Scientist: What surface does this minibinder cover on its target, the DUF3850 domain-containing protein from Flavobacteriales?

Colleague: It lies along an exposed strand edge and over a neighbouring patch of aromatic and aliphatic side chains. All structures and outcomes here are computed, with nothing measured experimentally.

Scientist: The target sequence is: MKVHRLKLQQPYFEDVFYNRKEFEVRKNDRDYQVGDRLVLFEDPTENTLHKYVMKDIKYILEGGQFGIEPGYVVLGLKEIPNAGNLIDAINEMRLQENINITENRKIITKNNNNFTL

The 82-residue starting binder is: MLIKLDDYYVVLQTAKKKDSDETIRAATQIYFNEDGSIDVLAVPYDKPINSGTVKVKLEDDGTLKLKVILGDYESEVTVKLQ

Computed backbone of the complex, before any changes:
């Protein structure tokens, strides 16, 4: 499974975020495969605010047909029923790679309403 | 726990529901892009939440301060990168 990070402008970002739009039309420059994951970031993204939605590719329609330009794809999207599969992938990568693990302190959220960027 | 992978960092952390002791576990991913920008997302792994918001502040000393928002769950994460 590959993870593709993409930007998506309004109003299309909101439409995907709320499941009104269940596809993406993209230039085929990223070896898209069924079962790959998209992370769609709201565009423009400021360096201080990252809003995103994740979808899995369930279908790919190649361009050059139905009025769709050659070199483009239509990606049929589905909701991720369990987004937590990332930990399983991380654990597999740790078994296959040298990983330097640094303990990080968790921050208690008692004052989370004071968060200012 | 901070984990360095080939192309990104992962911070394993816990987010708390507001006004509650209920928590979820999440993996926050930090990507450093070639143009100097970063991409940040957090993925819970014990609930089916597949969208979120991360507010990011990069301090002058290289510390990242992250406010993670996943539905009703929130956390603050501080990451010092090597």
């Amino acid at each position: 499974m590959k993870v593709h990070r993409l930007k998506l402008q309004q109003p299309y970002f909101e439409d995907v975020f709320y499941n009104r739009k269940e596809f993406e039309v993209r230039k085929n420059d990223r070896d898209y495969q069924v079962g790959d994951r998209l992370v769609l970031f709201e565009d423009p993204t400021e360096n201080t605010l990252h809003k995103y939605v994740m979808k899995d590719i369930k279908y790919i329609l190649e361009g050059g047909q139905f009025g769709i330009e050659p070199g483009y794809v239509v990606l049929g999207l589905k909701e991720i029923p369990n987004a937590g599969n990332l930990i399983d992938a991380i654990n597999e990568m740790r078994l296959q790679e040298n990983i330097n693990i640094t303990e990080n302190r968790k921050i208690i959220t008692k004052n989370n309403n004071n968060f200012t960027l | 726990m901070l984990i360095k992978l080939d192309d990104y960092y992962v911070v394993l952390q816990t987010a708390k529901k507001k006004d509650s002791d209920e928590t979820i576990r999440a993996a926050t991913q930090i990507y450093f892009n070639e143009d100097g920008s970063i991409d940040v997302l957090a993925v819970p792994y014990d609930k089916p939440i597949n969208s979120g918001t991360v507010k990011v502040k990069l301090e002058d000393d290289g510390t990242l301060k992250l406010k993670v928002i996943l539905g009703d769950y929130e956390s603050e994460v501080t990451v010092k990168l090597q």

That is our first reference, and each design mutates the best one so far. What does K4I/L5P/V40M/E74K do?

Colleague: It is far less likely to bind, by the model, and has no reliable placement. Binder loop residue Leu5 originally touches target Met93, and binder Val40, on strand 3, grazes the aromatic patch. Proline may distort the loop, or methionine crowd the patch, but their effects can't be separated.

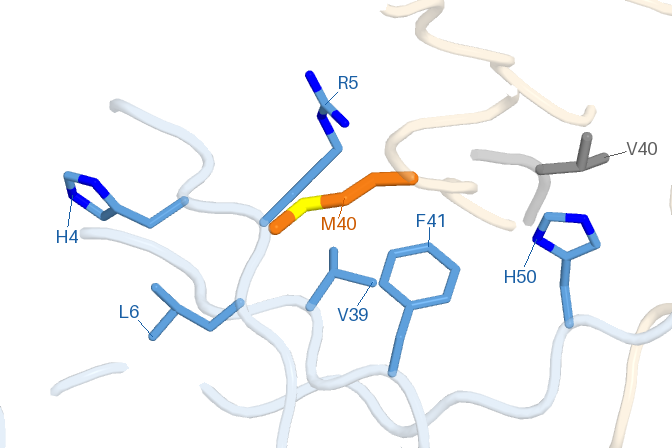
V40M is overlaid on the earlier pose, old side chain gray and new orange, with target residues including Phe41 and His50 in blue. Throughout, dashed lines are the polar contacts of just the one model drawn; the text counts only contacts that most of the models share.

Scientist: And K4E alone?

Colleague: It is predicted to be harmless, with no gain, so the reference stays. Neither lysine nor glutamate at this loop position holds a target contact, which probably explains why charge reversal matters little.

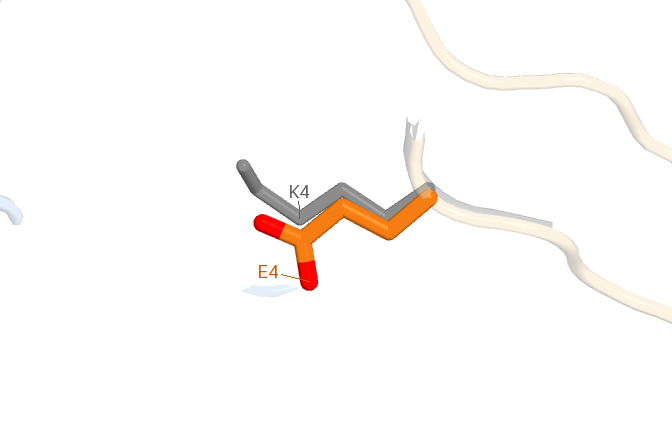
K4E is shown with the old binder overlaid on the new pose and no target residue nearby.

Scientist: How about Q13D/D39Y/N50L/V77F?

Colleague: That design underperforms in silico. Binder Asp13 gains a salt bridge to target Lys110, and binder Leu50 and Phe77 add packing. However, binder position 39 loses its salt bridge to target Arg5, and loop position 50 its hydrogen bond to target Ile80's backbone. Those polar losses may outweigh the gains.

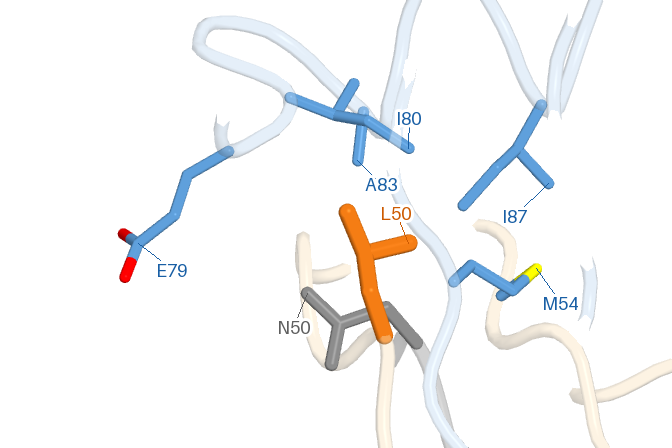
N50L appears beside target Met54, Ile80 and Ala83.

Scientist: What happens with L70I?

Colleague: Predicted binding is about the same, so it isn't kept. Either isomer on binder strand 5 only brushes target Tyr52.

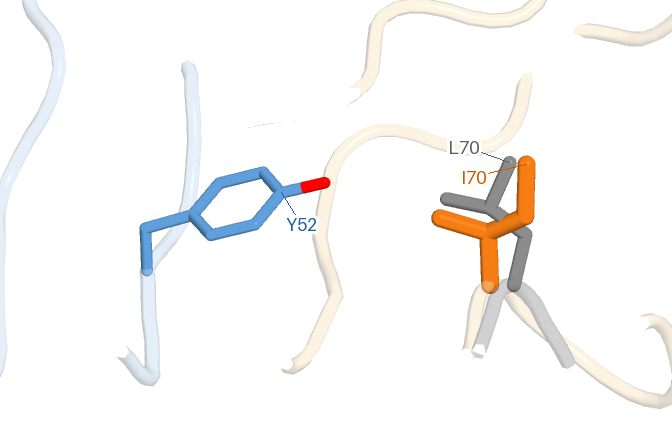
L70I is shown with target Tyr52.

Scientist: And E74L?

Colleague: It performs like the reference in silico and is left behind. Neither side chain at this strand 6 position steadily engages the target, though the pose moves.

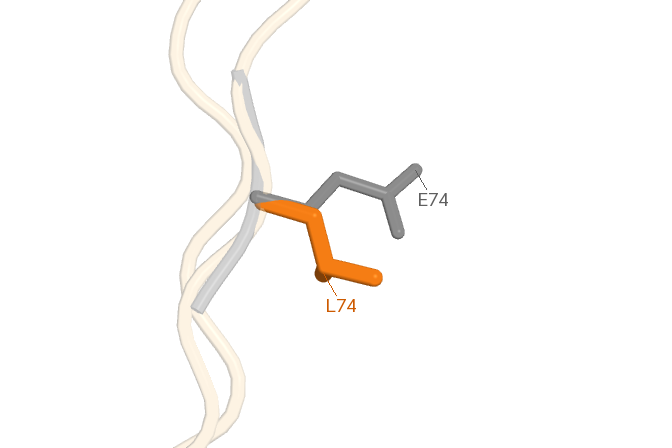
E74L is shown with the old binder overlaid on the new pose and no target residue in range.

Scientist: What about L2N/V56T?

Colleague: This design is predicted to bind more tightly and becomes the reference. Binder loop position 2 gives up a faint contact. On strand 4, binder Thr56 keeps the backbone hydrogen bond to target Thr48 but loses valine's packing. The binder resettles, its Val40 and Val54 engaging target His50, which may explain the gain. Neither mutation can be credited alone.

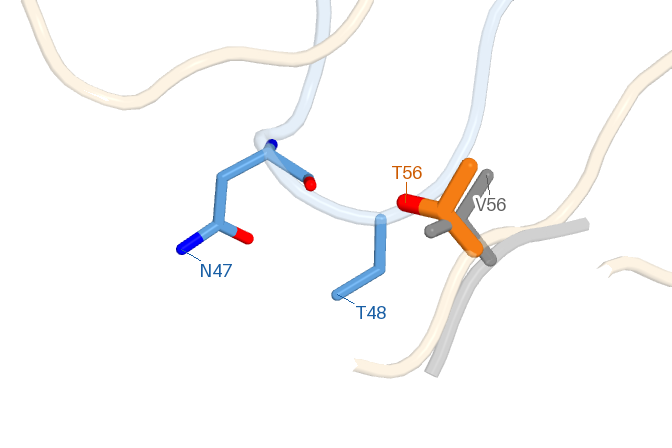
V56T appears near target Asn47 and Thr48, with the old binder overlaid on the new pose.

Scientist: How does D39Y/V43S/V54H/V79E fare?

Colleague: It is predicted to be very harmful, leaving no dependable pose. In the reference, the three valines meet target Met54 and Leu86 from strand 3, His50 and Tyr52 from strand 4, and Phe115 and Leu117 from strand 6. Polar replacements plausibly suit these largely nonpolar surfaces poorly.

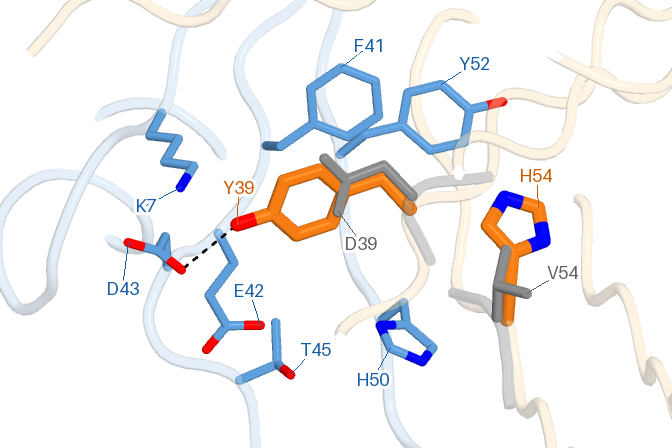
D39Y/V54H is shown with target Lys7, Phe41, His50 and Tyr52.

Scientist: And Q29F/Y45L/K55E/T56V?

Colleague: The model expects weaker binding. Binder positions 29 and 45 stay marginal, and 55 still rests against target Leu49. Binder Val56 reaches target His50, but binder Val40 and Val54 lose their respective hydrogen bond and packing there, possibly a poor trade.

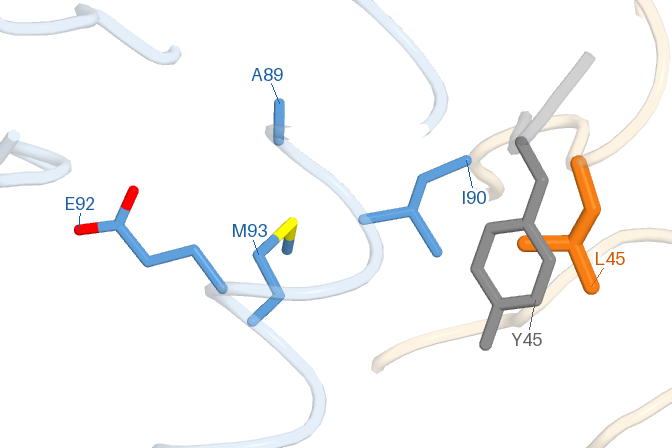
Y45L appears near target Ile90, Glu92 and Met93.

Scientist: What does K47E/G52R/E76D/K80Y do?

Colleague: It underperforms badly in silico, with no convincing complex. Binder Gly52, on strand 4, normally pairs backbones with target Tyr52, and arginine may not fit there. Binder positions 76 and 80 also bond to the target's C-terminal stretch, so the cause is uncertain.

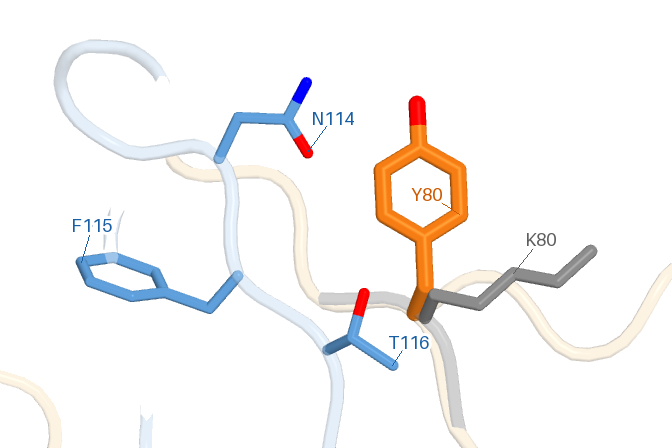
K80Y is overlaid on the earlier pose beside target Asn114, Phe115 and Thr116.

Scientist: How about L41P/Y45L/T56V/V77I?

Colleague: By the model, binding is much less likely, and the placement is unresolved. Binder Leu41, on strand 3, had nestled against target Val39 and Tyr52. Proline lacks the amide hydrogen that strands use for pairing, making it a plausible culprit among the four.

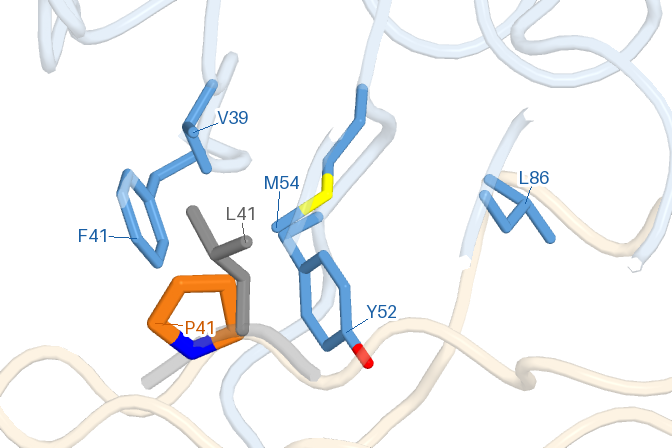
L41P is shown with target Val39, Phe41, Tyr52 and Met54.

Scientist: And Y8R/Q29Y/L41F/K55D?

Colleague: It outperforms the reference in silico and replaces it. Binder Phe41 keeps leucine's partners and adds target Phe41 and Met54, perhaps filling the hydrophobic patch better. Binder positions 8 and 29, previously marginal on strands 1 and 2, now reach target Glu92 by a salt bridge and a hydrogen bond. Binder Asp55 adds a hydrogen bond to target Thr48. Any of these could contribute.

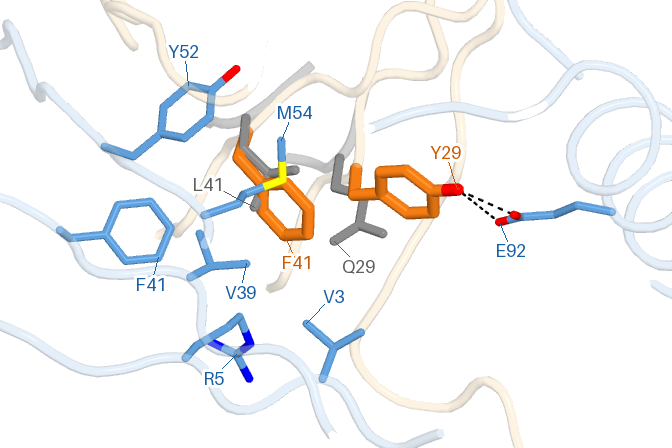
L41F/Q29Y appears with target Val39, Phe41, Tyr52, Met54 and Glu92.

Scientist: What about T56V by itself?

Colleague: It is predicted to be helpful and is carried forward. Swapping threonine's hydroxyl for a methyl preserves the backbone bond to target Thr48 and restores packing against target His50, which binder Ile38 and Val40 now also engage. So valine may have been blameless in the earlier combinations, although their background differs.

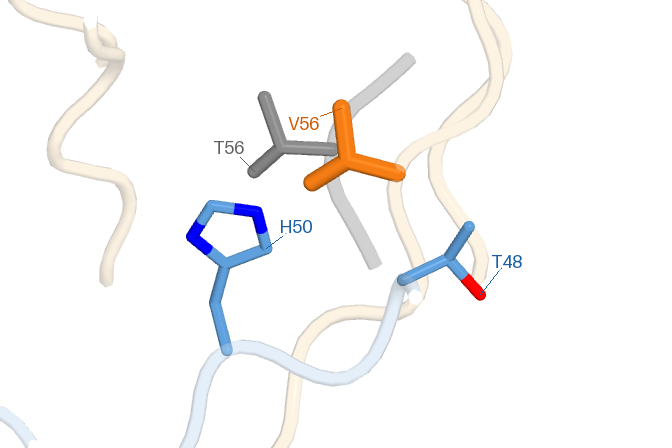
T56V is shown beside target Thr48 and His50.

Scientist: And V77T?

Colleague: Binding is about equally likely, by the model, so valine stays. Threonine loses only glancing contacts from strand 6 to target Asn113 and Phe115, which apparently count for little.

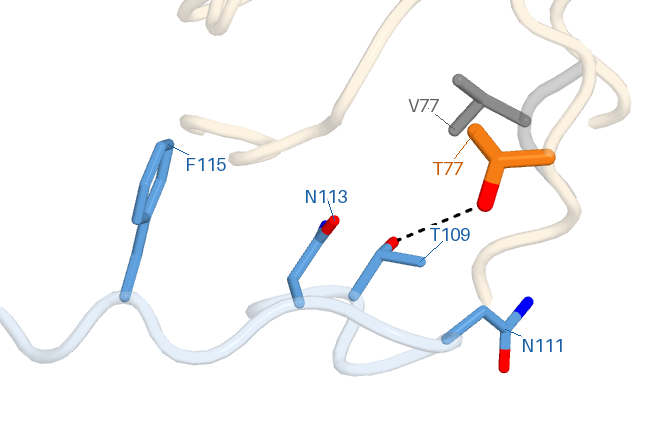
V77T appears near target Asn113 and Phe115.

Scientist: What happens with V56W?

Colleague: That design is predicted to bind more weakly. Tryptophan touches and hydrogen-bonds to target His50, but the backbone bond to target Thr48 disappears, as do the His50 contacts of binder Ile38 and Val40. Valine and threonine both keep that backbone bond, suggesting a compact, beta-branched residue fits this position.

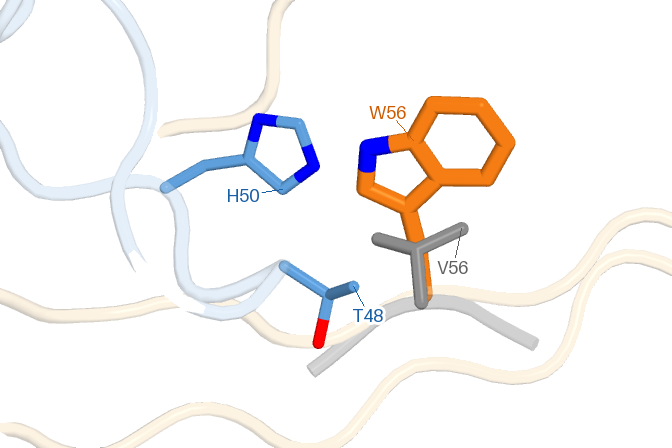
V56W is shown with target Thr48 and His50.

Scientist: And V43W?

Colleague: It is predicted to be harmless but no better, and isn't adopted. On strand 3, valine contacts target Met54, while tryptophan also reaches target Arg37, Ile80 and Gly84. The contacts don't explain why that brings no benefit.

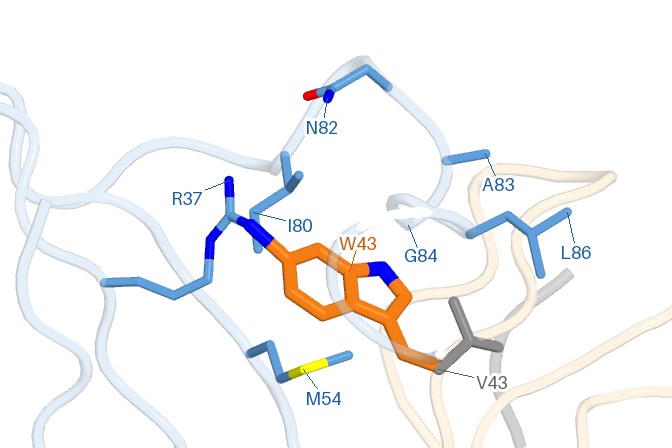
V43W appears among target Arg37, Met54, Ile80 and Gly84.

Scientist: How does V10I/V11I/L12R/F41K fare?

Colleague: It greatly underperforms in silico, and no trustworthy pose emerges. Lysine would put a charge where binder Phe41 meets target Val39, Phe41 and Tyr52, probably a costly burial. The other mutations may also disturb binder strand 1, whose Val11 had leaned on target Phe115.

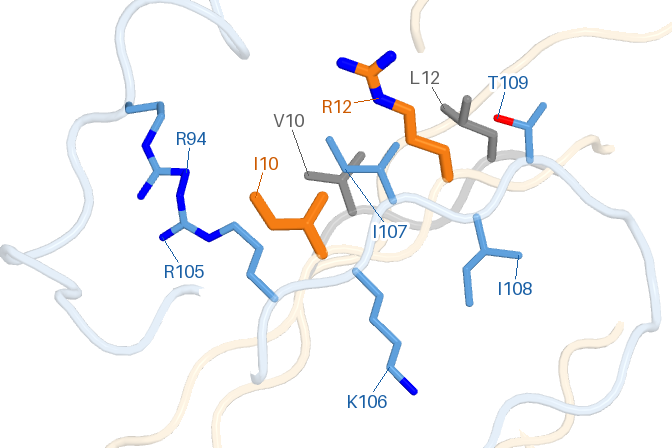
L12R/V10I is shown near target Lys106, Ile108 and Thr109.

Scientist: What about N33S/V40E/P44E/G52Y?

Colleague: The combination is predicted to be severely harmful, with no settled interface. It replaces binder Asn33, which hydrogen-bonds to target Arg5, puts a charge where binder Val40 meets target His50, and enlarges binder Gly52 in the strand pairing. Each could be disruptive.

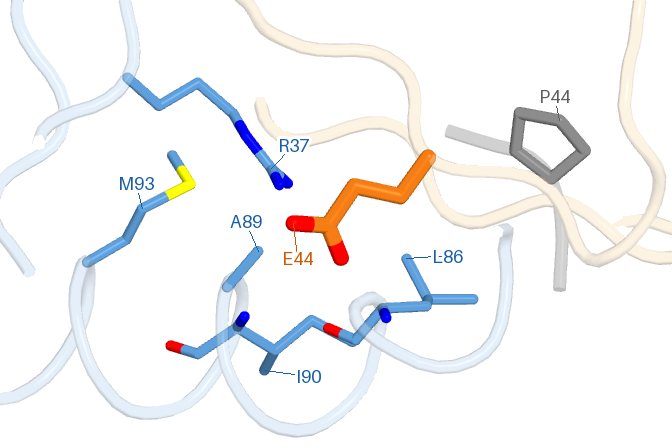
P44E is overlaid on the earlier pose near target Arg37, Leu86 and Ile90.

Scientist: And D6E/R8K/G52F/V54I?

Colleague: This one is far less likely to bind, by the model, which cannot place it reliably. Binder Asp6 and Arg8 have no stable contacts in the reference, whereas binder Gly52 and Val54 pair with target Tyr52 and His50. Three mutations are conservative, so suspicion falls on G52F, without proof.

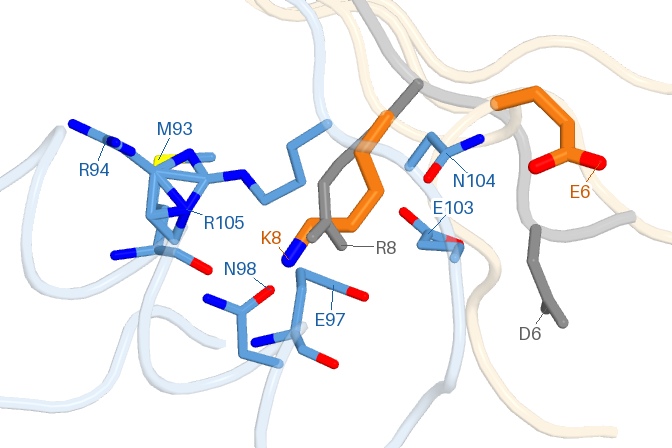
R8K/D6E is overlaid on the earlier pose near target Arg94, Glu97 and Arg105.

Scientist: Which design is best overall?

Colleague: The one carrying L2N/Y8R/Q29Y/L41F/K55D, with its original Val56 restored. It is far more likely to bind than the start, by the model, and its interface is confidently predicted. Its sequence is: MNIKLDDRYVVLQTAKKKDSDETIRAATYIYFNEDGSIDVFAVPYDKPINSGTVDVKLEDDGTLKLKVILGDYESEVTVKLQ

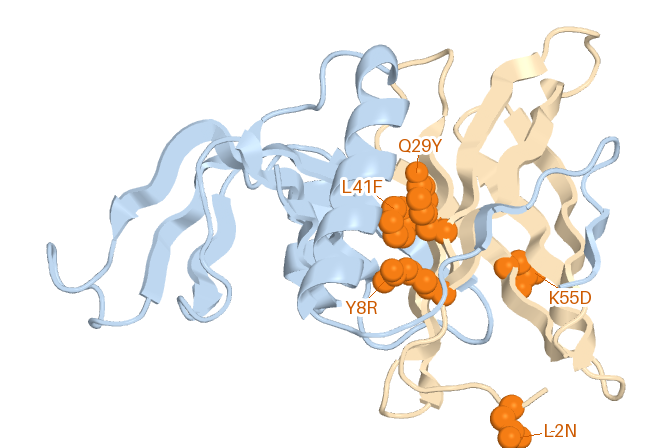
The whole complex shows the target in pale blue, the binder in pale orange, and side chains that differ from the start as orange spheres.

Scientist: So what does this target want from a binder?

Colleague: The predictions favor backbone pairing supported by hydrophobic packing. Binder Asn50, Gly52, Val54 and Val56 pair along target Met54, Tyr52, His50 and Thr48, while binder strand 6 pairs with the target's C-terminal stretch. At binder position 56, valine beats both polar threonine and bulky tryptophan in direct comparisons.

They also favor a hydrophobic side chain at binder position 41, phenylalanine in the best design, against target Val39, Phe41 and Tyr52. Polar partners flank it, with binder Asn33 and Asp39 at target Arg5 and binder Asp55 at target Thr48. These preferences are less certain, since they come from combined mutations.

With the same caution, the predictions argue against proline or lysine at binder position 41, polar replacements for the interface valines at 40, 43, 54 and 79, and large side chains in place of binder Gly52. Extra contact alone brings no assured gain, so the favored side chains are those that fit while leaving the strands paired.